The target is a DUF4258 domain-containing protein from Archaea, possibly a single domain of it.

Target sequence: MWIEILLKKINRKNITITFSPHVFDRKEYWNLDLDKIEETIKLGKIFEKKCERPNKICFQRYFGKENITYIVITRFHKEFIEVKTTWPKKGR

Starting nanobody, numbered sequentially: QVQLQESGGGLVQPGGSLRLSCAASGDISDIYKTGWYRQAPGHQRELVAVKYSSGTISYTESVKGRFTISRDNARKMVYLQMNSLKPEDTAVYYCNARLFEDYGGGYVLVNYWGQGTQVTVSS

Co-folded model of the target and the binder:
């Protein structure tokens, strides 16, 4: 599968993560927990339905203490993973 | 290039107080968070206190009510007021700042660390 091949080439746990300026365009996004967003990329589940060839990967991770899930849409590059957009949602 | 310099460590009796200072040099206008970590010999470095650019402050449980983080933006300083010190607070204390930096049309978060200052709580 193309996603598995991409993840073998790029170690999401040890790569530079960048944030597109668009992530900060809306005022409500200033309350984003960027540490949780990075954790979602490193340890989260892949949401395959929102992935697109050749390098758009969507990650999600539930944070139980806060009862919040982060959705993180990324684009993989050779030397970094770019956060394109992200949002929290309440619950799983 | 940002440099952080801690000061204010020392030897203090149990129950005493110390105030740690962290002076920043360079451009720190884009801070995401700043804080204090500590490391005792044979232990991993652990978070003590963090202040986010949003204004949110968090402390590790063992120091809540005794330690206070604060920031003086005009002087480019971060402080840690440590009251009611206990022997288990003995460690090297490190100042940390995490800043946004430009990278390829977007931003990365970069960590900066000071060299550390020793705090020893002993009778």

All structures and binding changes here are computed predictions, not measurements.

## Design 1

What does Tyr32Arg do in the nanobody's CDR1, where the tyrosine packs against target Leu34 and hydrogen-bonds to its backbone?

Result: The swap is predicted to weaken binding greatly, leaving no reliable pose. Charged arginine probably suits this nonpolar contact poorly.

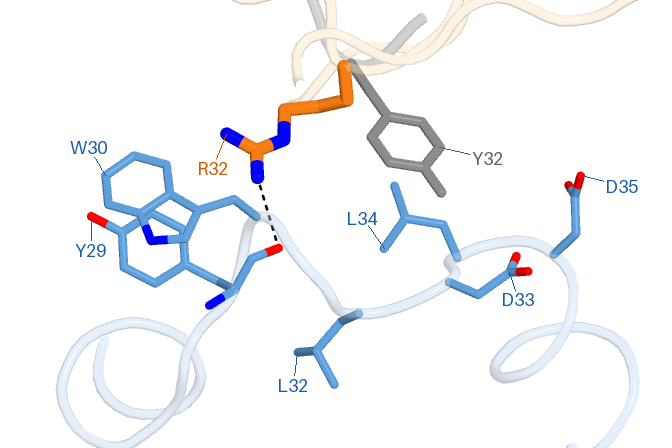
Tyr32Arg near target Leu34, with the old side chain gray, the new orange and target residues blue. Only one of the repeated predictions is pictured each time, with dashes for its possible hydrogen bonds; some don't hold up in repeat predictions, and the text doesn't count them.

## Design 2

How do Tyr32Ser, Arg98Asn and Gly106Arg fare together? In CDR3, Arg98 forms salt bridges with target Asp35 and Glu38, while Gly106 grazes target Phe19 and Pro21.

Result: The nanobody is predicted to bind far more weakly and cannot be placed confidently. Losing either the ring or the salt bridges could contribute.

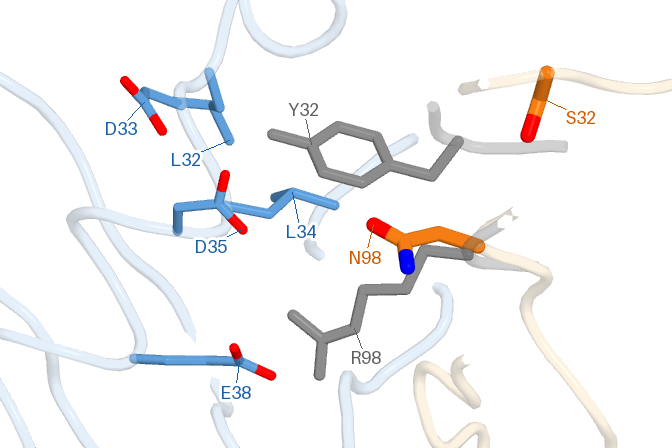
Arg98Asn and Tyr32Ser, overlaid on the earlier pose, near target Leu34, Asp35 and Glu38.

## Design 3

What if Tyr32Gly removes the side chain facing target Leu34?

Result: Predicted binding falls sharply and the pose becomes uncertain. Since no charge is added, the tyrosine's own contacts appear to matter.

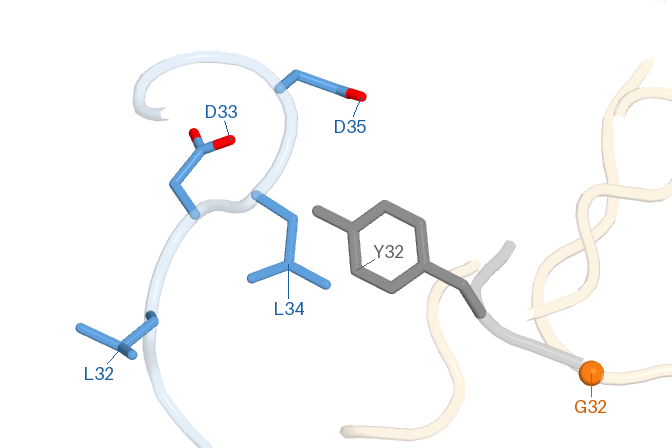
Tyr32Gly, overlaid on the earlier pose, near target Leu34.

## Design 4

CDR3's Leu109 rests against target Phe19 and Leu34. What comes of Leu109Phe?

Result: Much weaker binding is predicted, without a dependable pose. The rigid ring may be too bulky for this space.

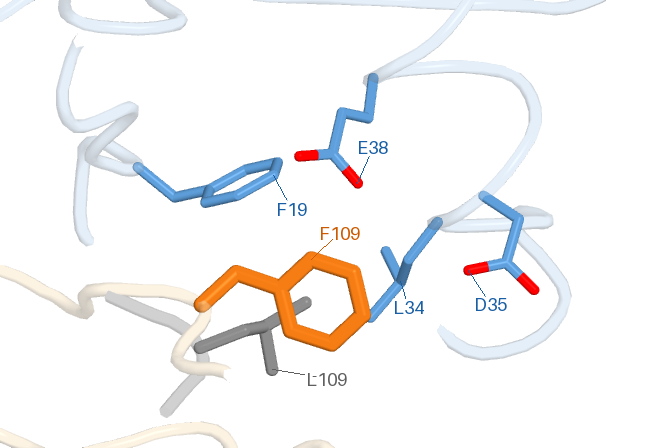
Leu109Phe near target Phe19 and Leu34.

## Design 5

Does Thr34Val matter, at a CDR1 position with no lasting target contact?

Result: Predicted binding is essentially unchanged. Valine makes no steady contact either, and the starting nanobody remains the incumbent, the best so far.

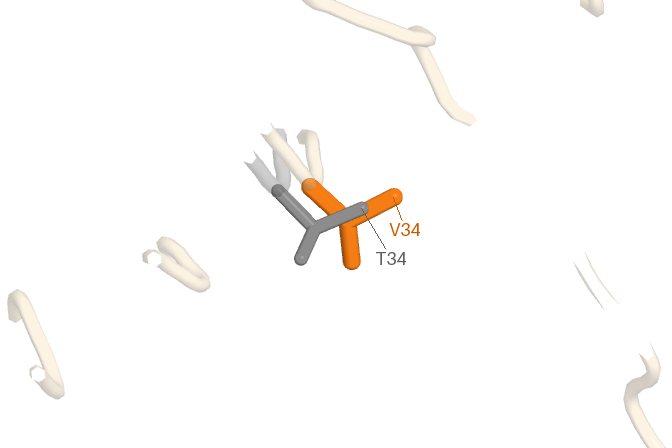
Thr34Val, with no target residue close enough to draw.

## Design 6

How does Leu109Met, a flexible replacement, sit against target Phe19 and Leu34?

Result: It is predicted to weaken binding severely, and no convincing pose emerges. With phenylalanine also disfavored, leucine's branched shape seems to count beyond its hydrophobicity.

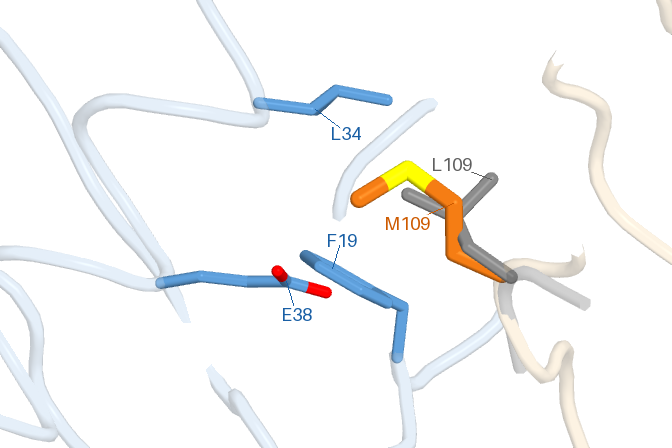
Leu109Met near target Phe19 and Leu34.

## Design 7

What follows from Tyr32Phe, Phe100Pro and Gly106Thr? Tyr32 meets target Leu34, CDR3's Phe100 packs against target Phe24 and Leu34, and Gly106 makes only glancing contact.

Result: This design is predicted to bind more weakly. Phe32 packs against target Phe24 and Leu34 but lacks the hydrogen bond, and Pro100 keeps only Phe24. Thr106 hydrogen-bonds to target Thr18 and the backbone of Phe19 and Ser20. The losses around target Leu34 may outweigh such gains.

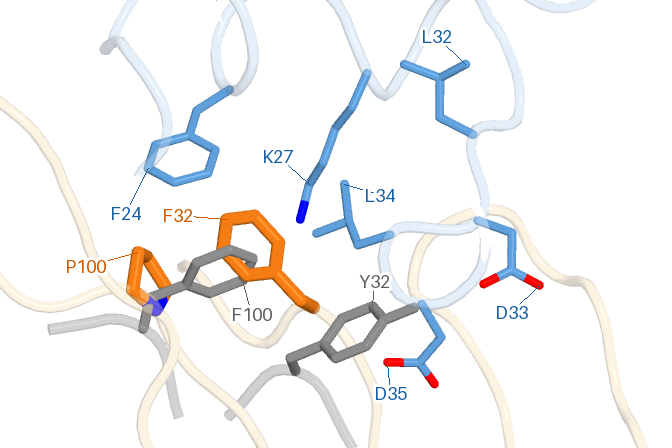
Tyr32Phe and Phe100Pro near target Phe24 and Leu34.

## Design 8

CDR3's Tyr107 lies against target Pro21 and Phe24, with a backbone-to-backbone hydrogen bond to Phe19. What happens with Tyr107Gly?

Result: A large drop in binding is predicted, with no trustworthy pose. Glycine could still make the backbone bond, so lost ring packing or added flexibility is the likelier cause.

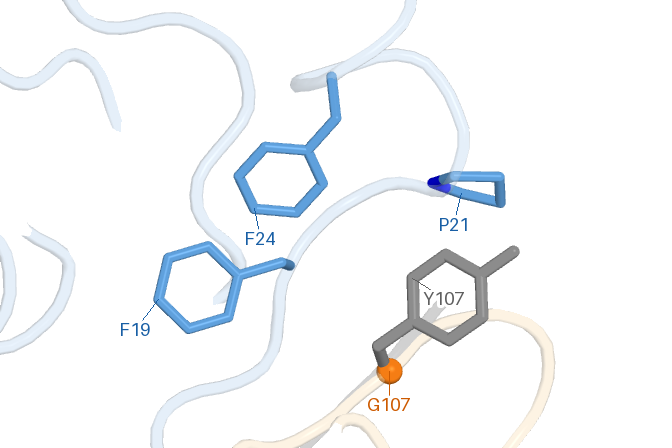
Tyr107Gly near target Phe19, Pro21 and Phe24.

## Design 9

What is the effect of Arg98Phe, at the salt bridges to target Asp35 and Glu38?

Result: The swap is predicted to weaken binding drastically, leaving the pose unresolved. A neutral ring presumably cannot satisfy these carboxylates.

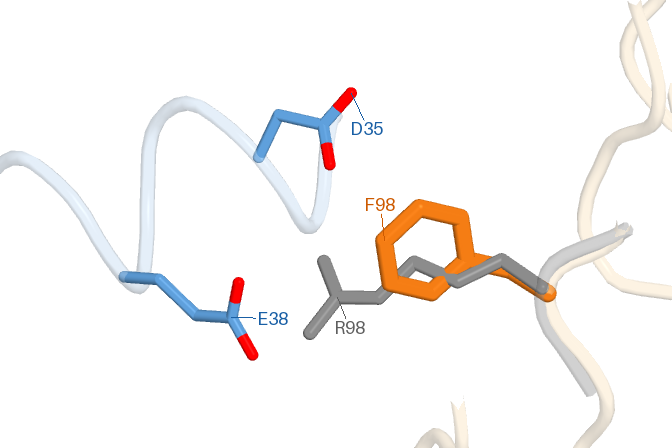
Arg98Phe, overlaid on the earlier pose, near target Asp35 and Glu38.

## Design 10

Ser54 in CDR2 has no lasting target contact. What does Ser54Asn change?

Result: It is predicted to strengthen binding, and this design becomes the incumbent. Asn54 packs against target Trp30 and hydrogen-bonds to its backbone, probably because the amide reaches farther than serine's hydroxyl.

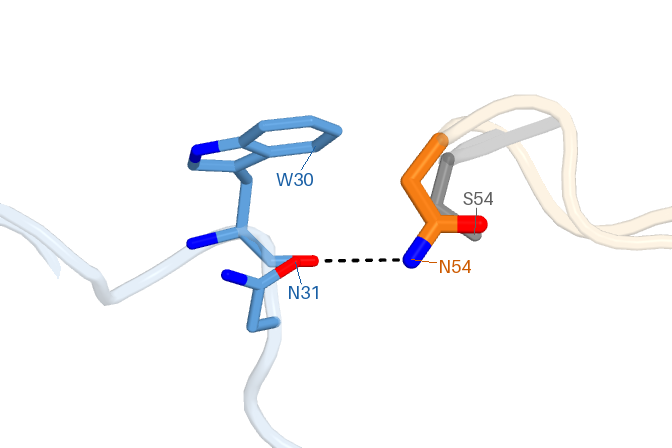
Ser54Asn near target Trp30 and Asn31.

## Design 11

How do Gly106His, Tyr107Pro and Leu109Ile combine? All three original residues border target Phe19, Gly106 only lightly.

Result: Predicted binding is far weaker, with no credible pose. Proline lacks both the aromatic ring and a backbone NH, a plausible cause, though the other swaps may contribute.

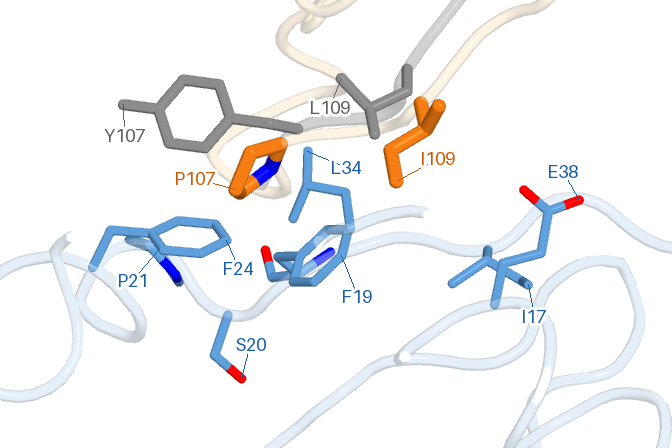
Tyr107Pro and Leu109Ile near target Phe19, Phe24 and Leu34.

## Design 12

What about Gly106Asn, where glycine just brushes target Phe19 and Pro21?

Result: The nanobody is predicted to bind more tightly, so Asn106 joins Asn54 in the incumbent. It hydrogen-bonds to target Thr18 and Glu82 and packs against both, plus Phe19. An amide, able to donate and accept hydrogen bonds, seems well matched to this polar spot.

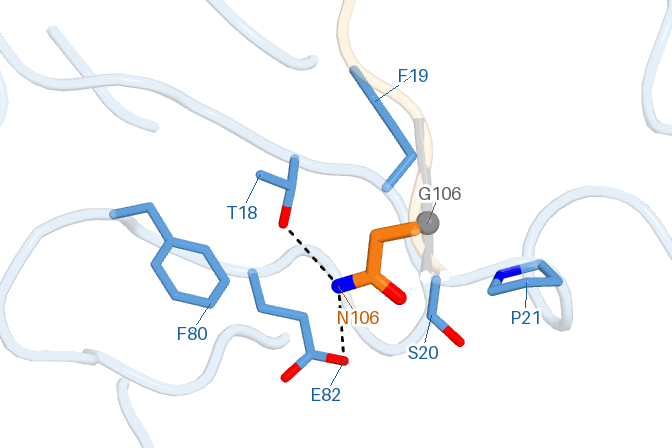
Gly106Asn near target Thr18, Phe19 and Glu82.

## Design 13

How does Asn106Thr alter the pairing with target Thr18 and Glu82?

Result: The swap is predicted to weaken binding. Threonine keeps the hydrogen bond to Thr18 but only packs against Glu82, perhaps being too short to bond with both. Nanobody Asn54 and Val108 also lose their packing on target Trp30 and Thr18, respectively.

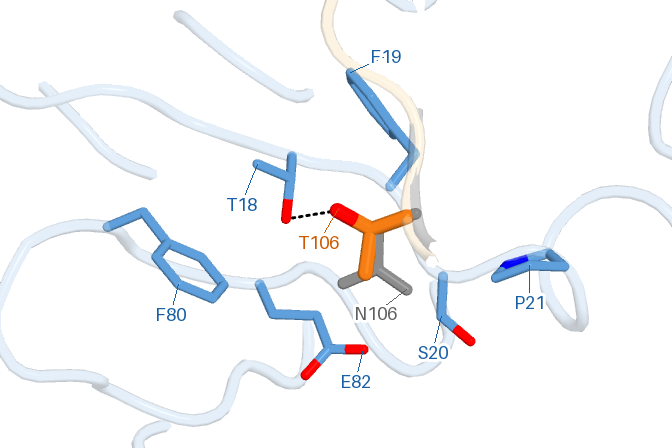
Asn106Thr near target Thr18 and Glu82.

## Design 14

What do Phe100Thr, Tyr103Gln and Asn106Tyr do? Phe100 covers target Phe24 and Leu34, CDR3's Tyr103 touches target Thr16, Thr18 and Phe80, and Asn106 links target Thr18 and Glu82.

Result: Binding is predicted to weaken greatly, and the pose is uncertain. Two packing rings and the amide disappear together, so no single swap can be blamed.

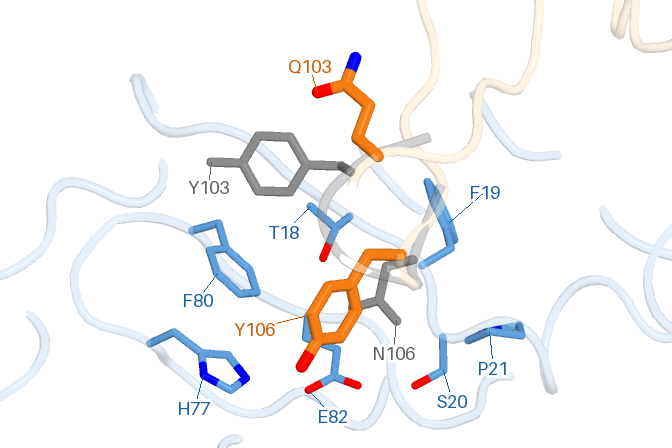
Asn106Tyr and Tyr103Gln near target Thr18, Phe80 and Glu82.

## Design 15

Where do Asn54Ser, Asn106Gly and Tyr107Phe lead? The asparagines bond to target Trp30, Thr18 and Glu82, while Tyr107 lies on target Pro21 and Phe24.

Result: This design is predicted to bind much more weakly. Both asparagines' hydrogen bonds vanish, likely explaining part of the drop. Phe107 keeps the backbone bond and packs against target Phe19 and Phe24, but leaves Pro21.

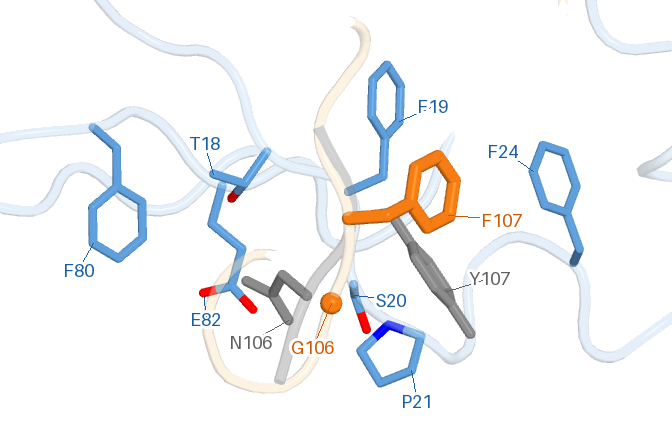
Tyr107Phe and Asn106Gly near target Phe19, Pro21 and Phe24.

## Design 16

What happens with Phe100Tyr, Asn106Ser and Val108Ala? Phe100 contacts target Phe24 and Leu34, Asn106 bonds to target Thr18 and Glu82, and CDR3's Val108 leans on that same Thr18.

Result: The prediction is far weaker binding. Tyr100 retains its packing, but Ser106 bonds only to Glu82 and Ala108 merely skims target Thr16 and Ile17. Nanobody Asn54 shifts from target Trp30 to Asn31. Losing hold of Thr18 may be part of the cost.

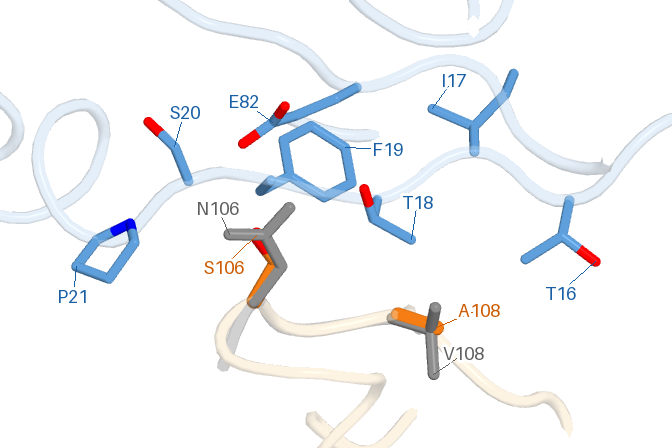
Asn106Ser and Val108Ala near target Thr18 and Glu82.

## Design 17

How do Lys33Arg, Ser53Ile and Gly104Arg fare? CDR1's Lys33 forms a salt bridge with target Asp35, while Ser53 in CDR2 and Gly104 in CDR3 make no steady contact.

Result: Together they are predicted to strengthen binding, and all enter the incumbent. Arg33 keeps the salt bridge, Ile53 gains no stable contact, and Arg104 pairs with target Glu79. That new charge pair is a plausible reason, but no swap is tested alone.

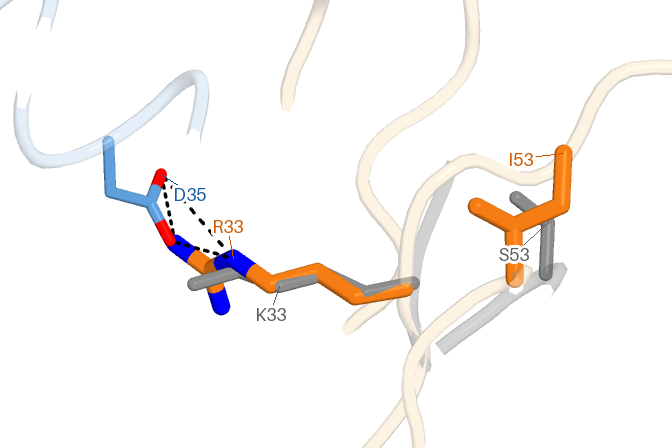
Lys33Arg and Ser53Ile near target Asp35.

## Design 18

What comes of Asn54Ala, Arg104Gly and Asn106Ala, whose original side chains engage target Trp30, Glu79, and Thr18 with Glu82, respectively?

Result: The nanobody is predicted to bind far more weakly. The alanines only graze the target and Gly104 has no lasting contact, so the combined loss of hydrogen bonds and a salt bridge is probably responsible.

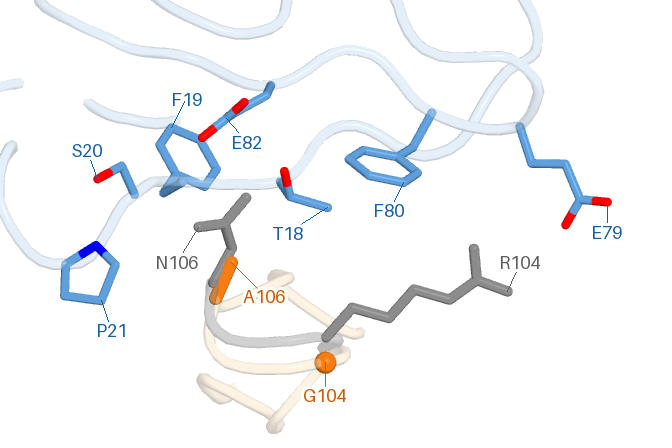
Asn106Ala and Arg104Gly near target Thr18, Glu79 and Glu82.

## What the predictions favor

Design 17 is the best overall, carrying Lys33Arg, Ser53Ile, Ser54Asn, Gly104Arg and Gly106Asn. It is predicted to bind far more tightly than the starting nanobody, with moderate confidence in its interface.

Final sequence: QVQLQESGGGLVQPGGSLRLSCAASGDISDIYRTGWYRQAPGHQRELVAVKYINGTISYTESVKGRFTISRDNARKMVYLQMNSLKPEDTAVYYCNARLFEDYRGNYVLVNYWGQGTQVTVSS

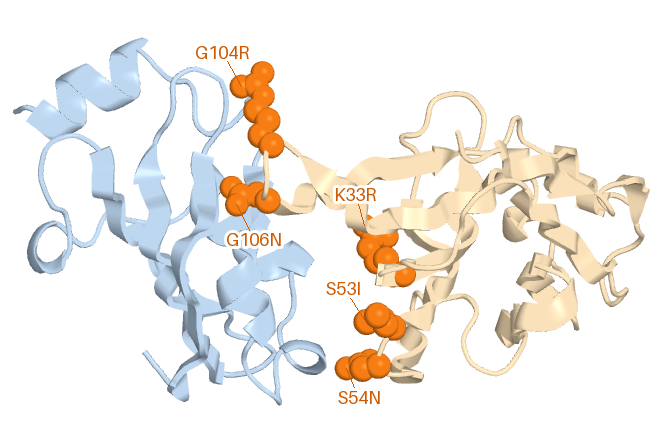
The final complex, with the target pale blue, the nanobody pale orange and changed side chains as orange spheres.

Against the target's nonpolar Phe19, Pro21, Phe24 and Leu34, the predictions favor nanobody tyrosines at 32 and 107 and leucine at 109. The nanobody's Phe100 and Tyr103 add aromatic packing, though neither is varied alone.

The target's acidic residues appear to want positive partners: nanobody Arg98 for Asp35 and Glu38 and, less certainly, Arg33 for Asp35 and Arg104 for Glu79. Asparagine is favored at nanobody position 54, reaching the backbone of target Trp30, and at 106, linking target Thr18 and Glu82.

The predictions argue against stripping the rings from 32 or 107, putting phenylalanine or methionine at 109, replacing Arg98 with a neutral ring, or shortening either asparagine.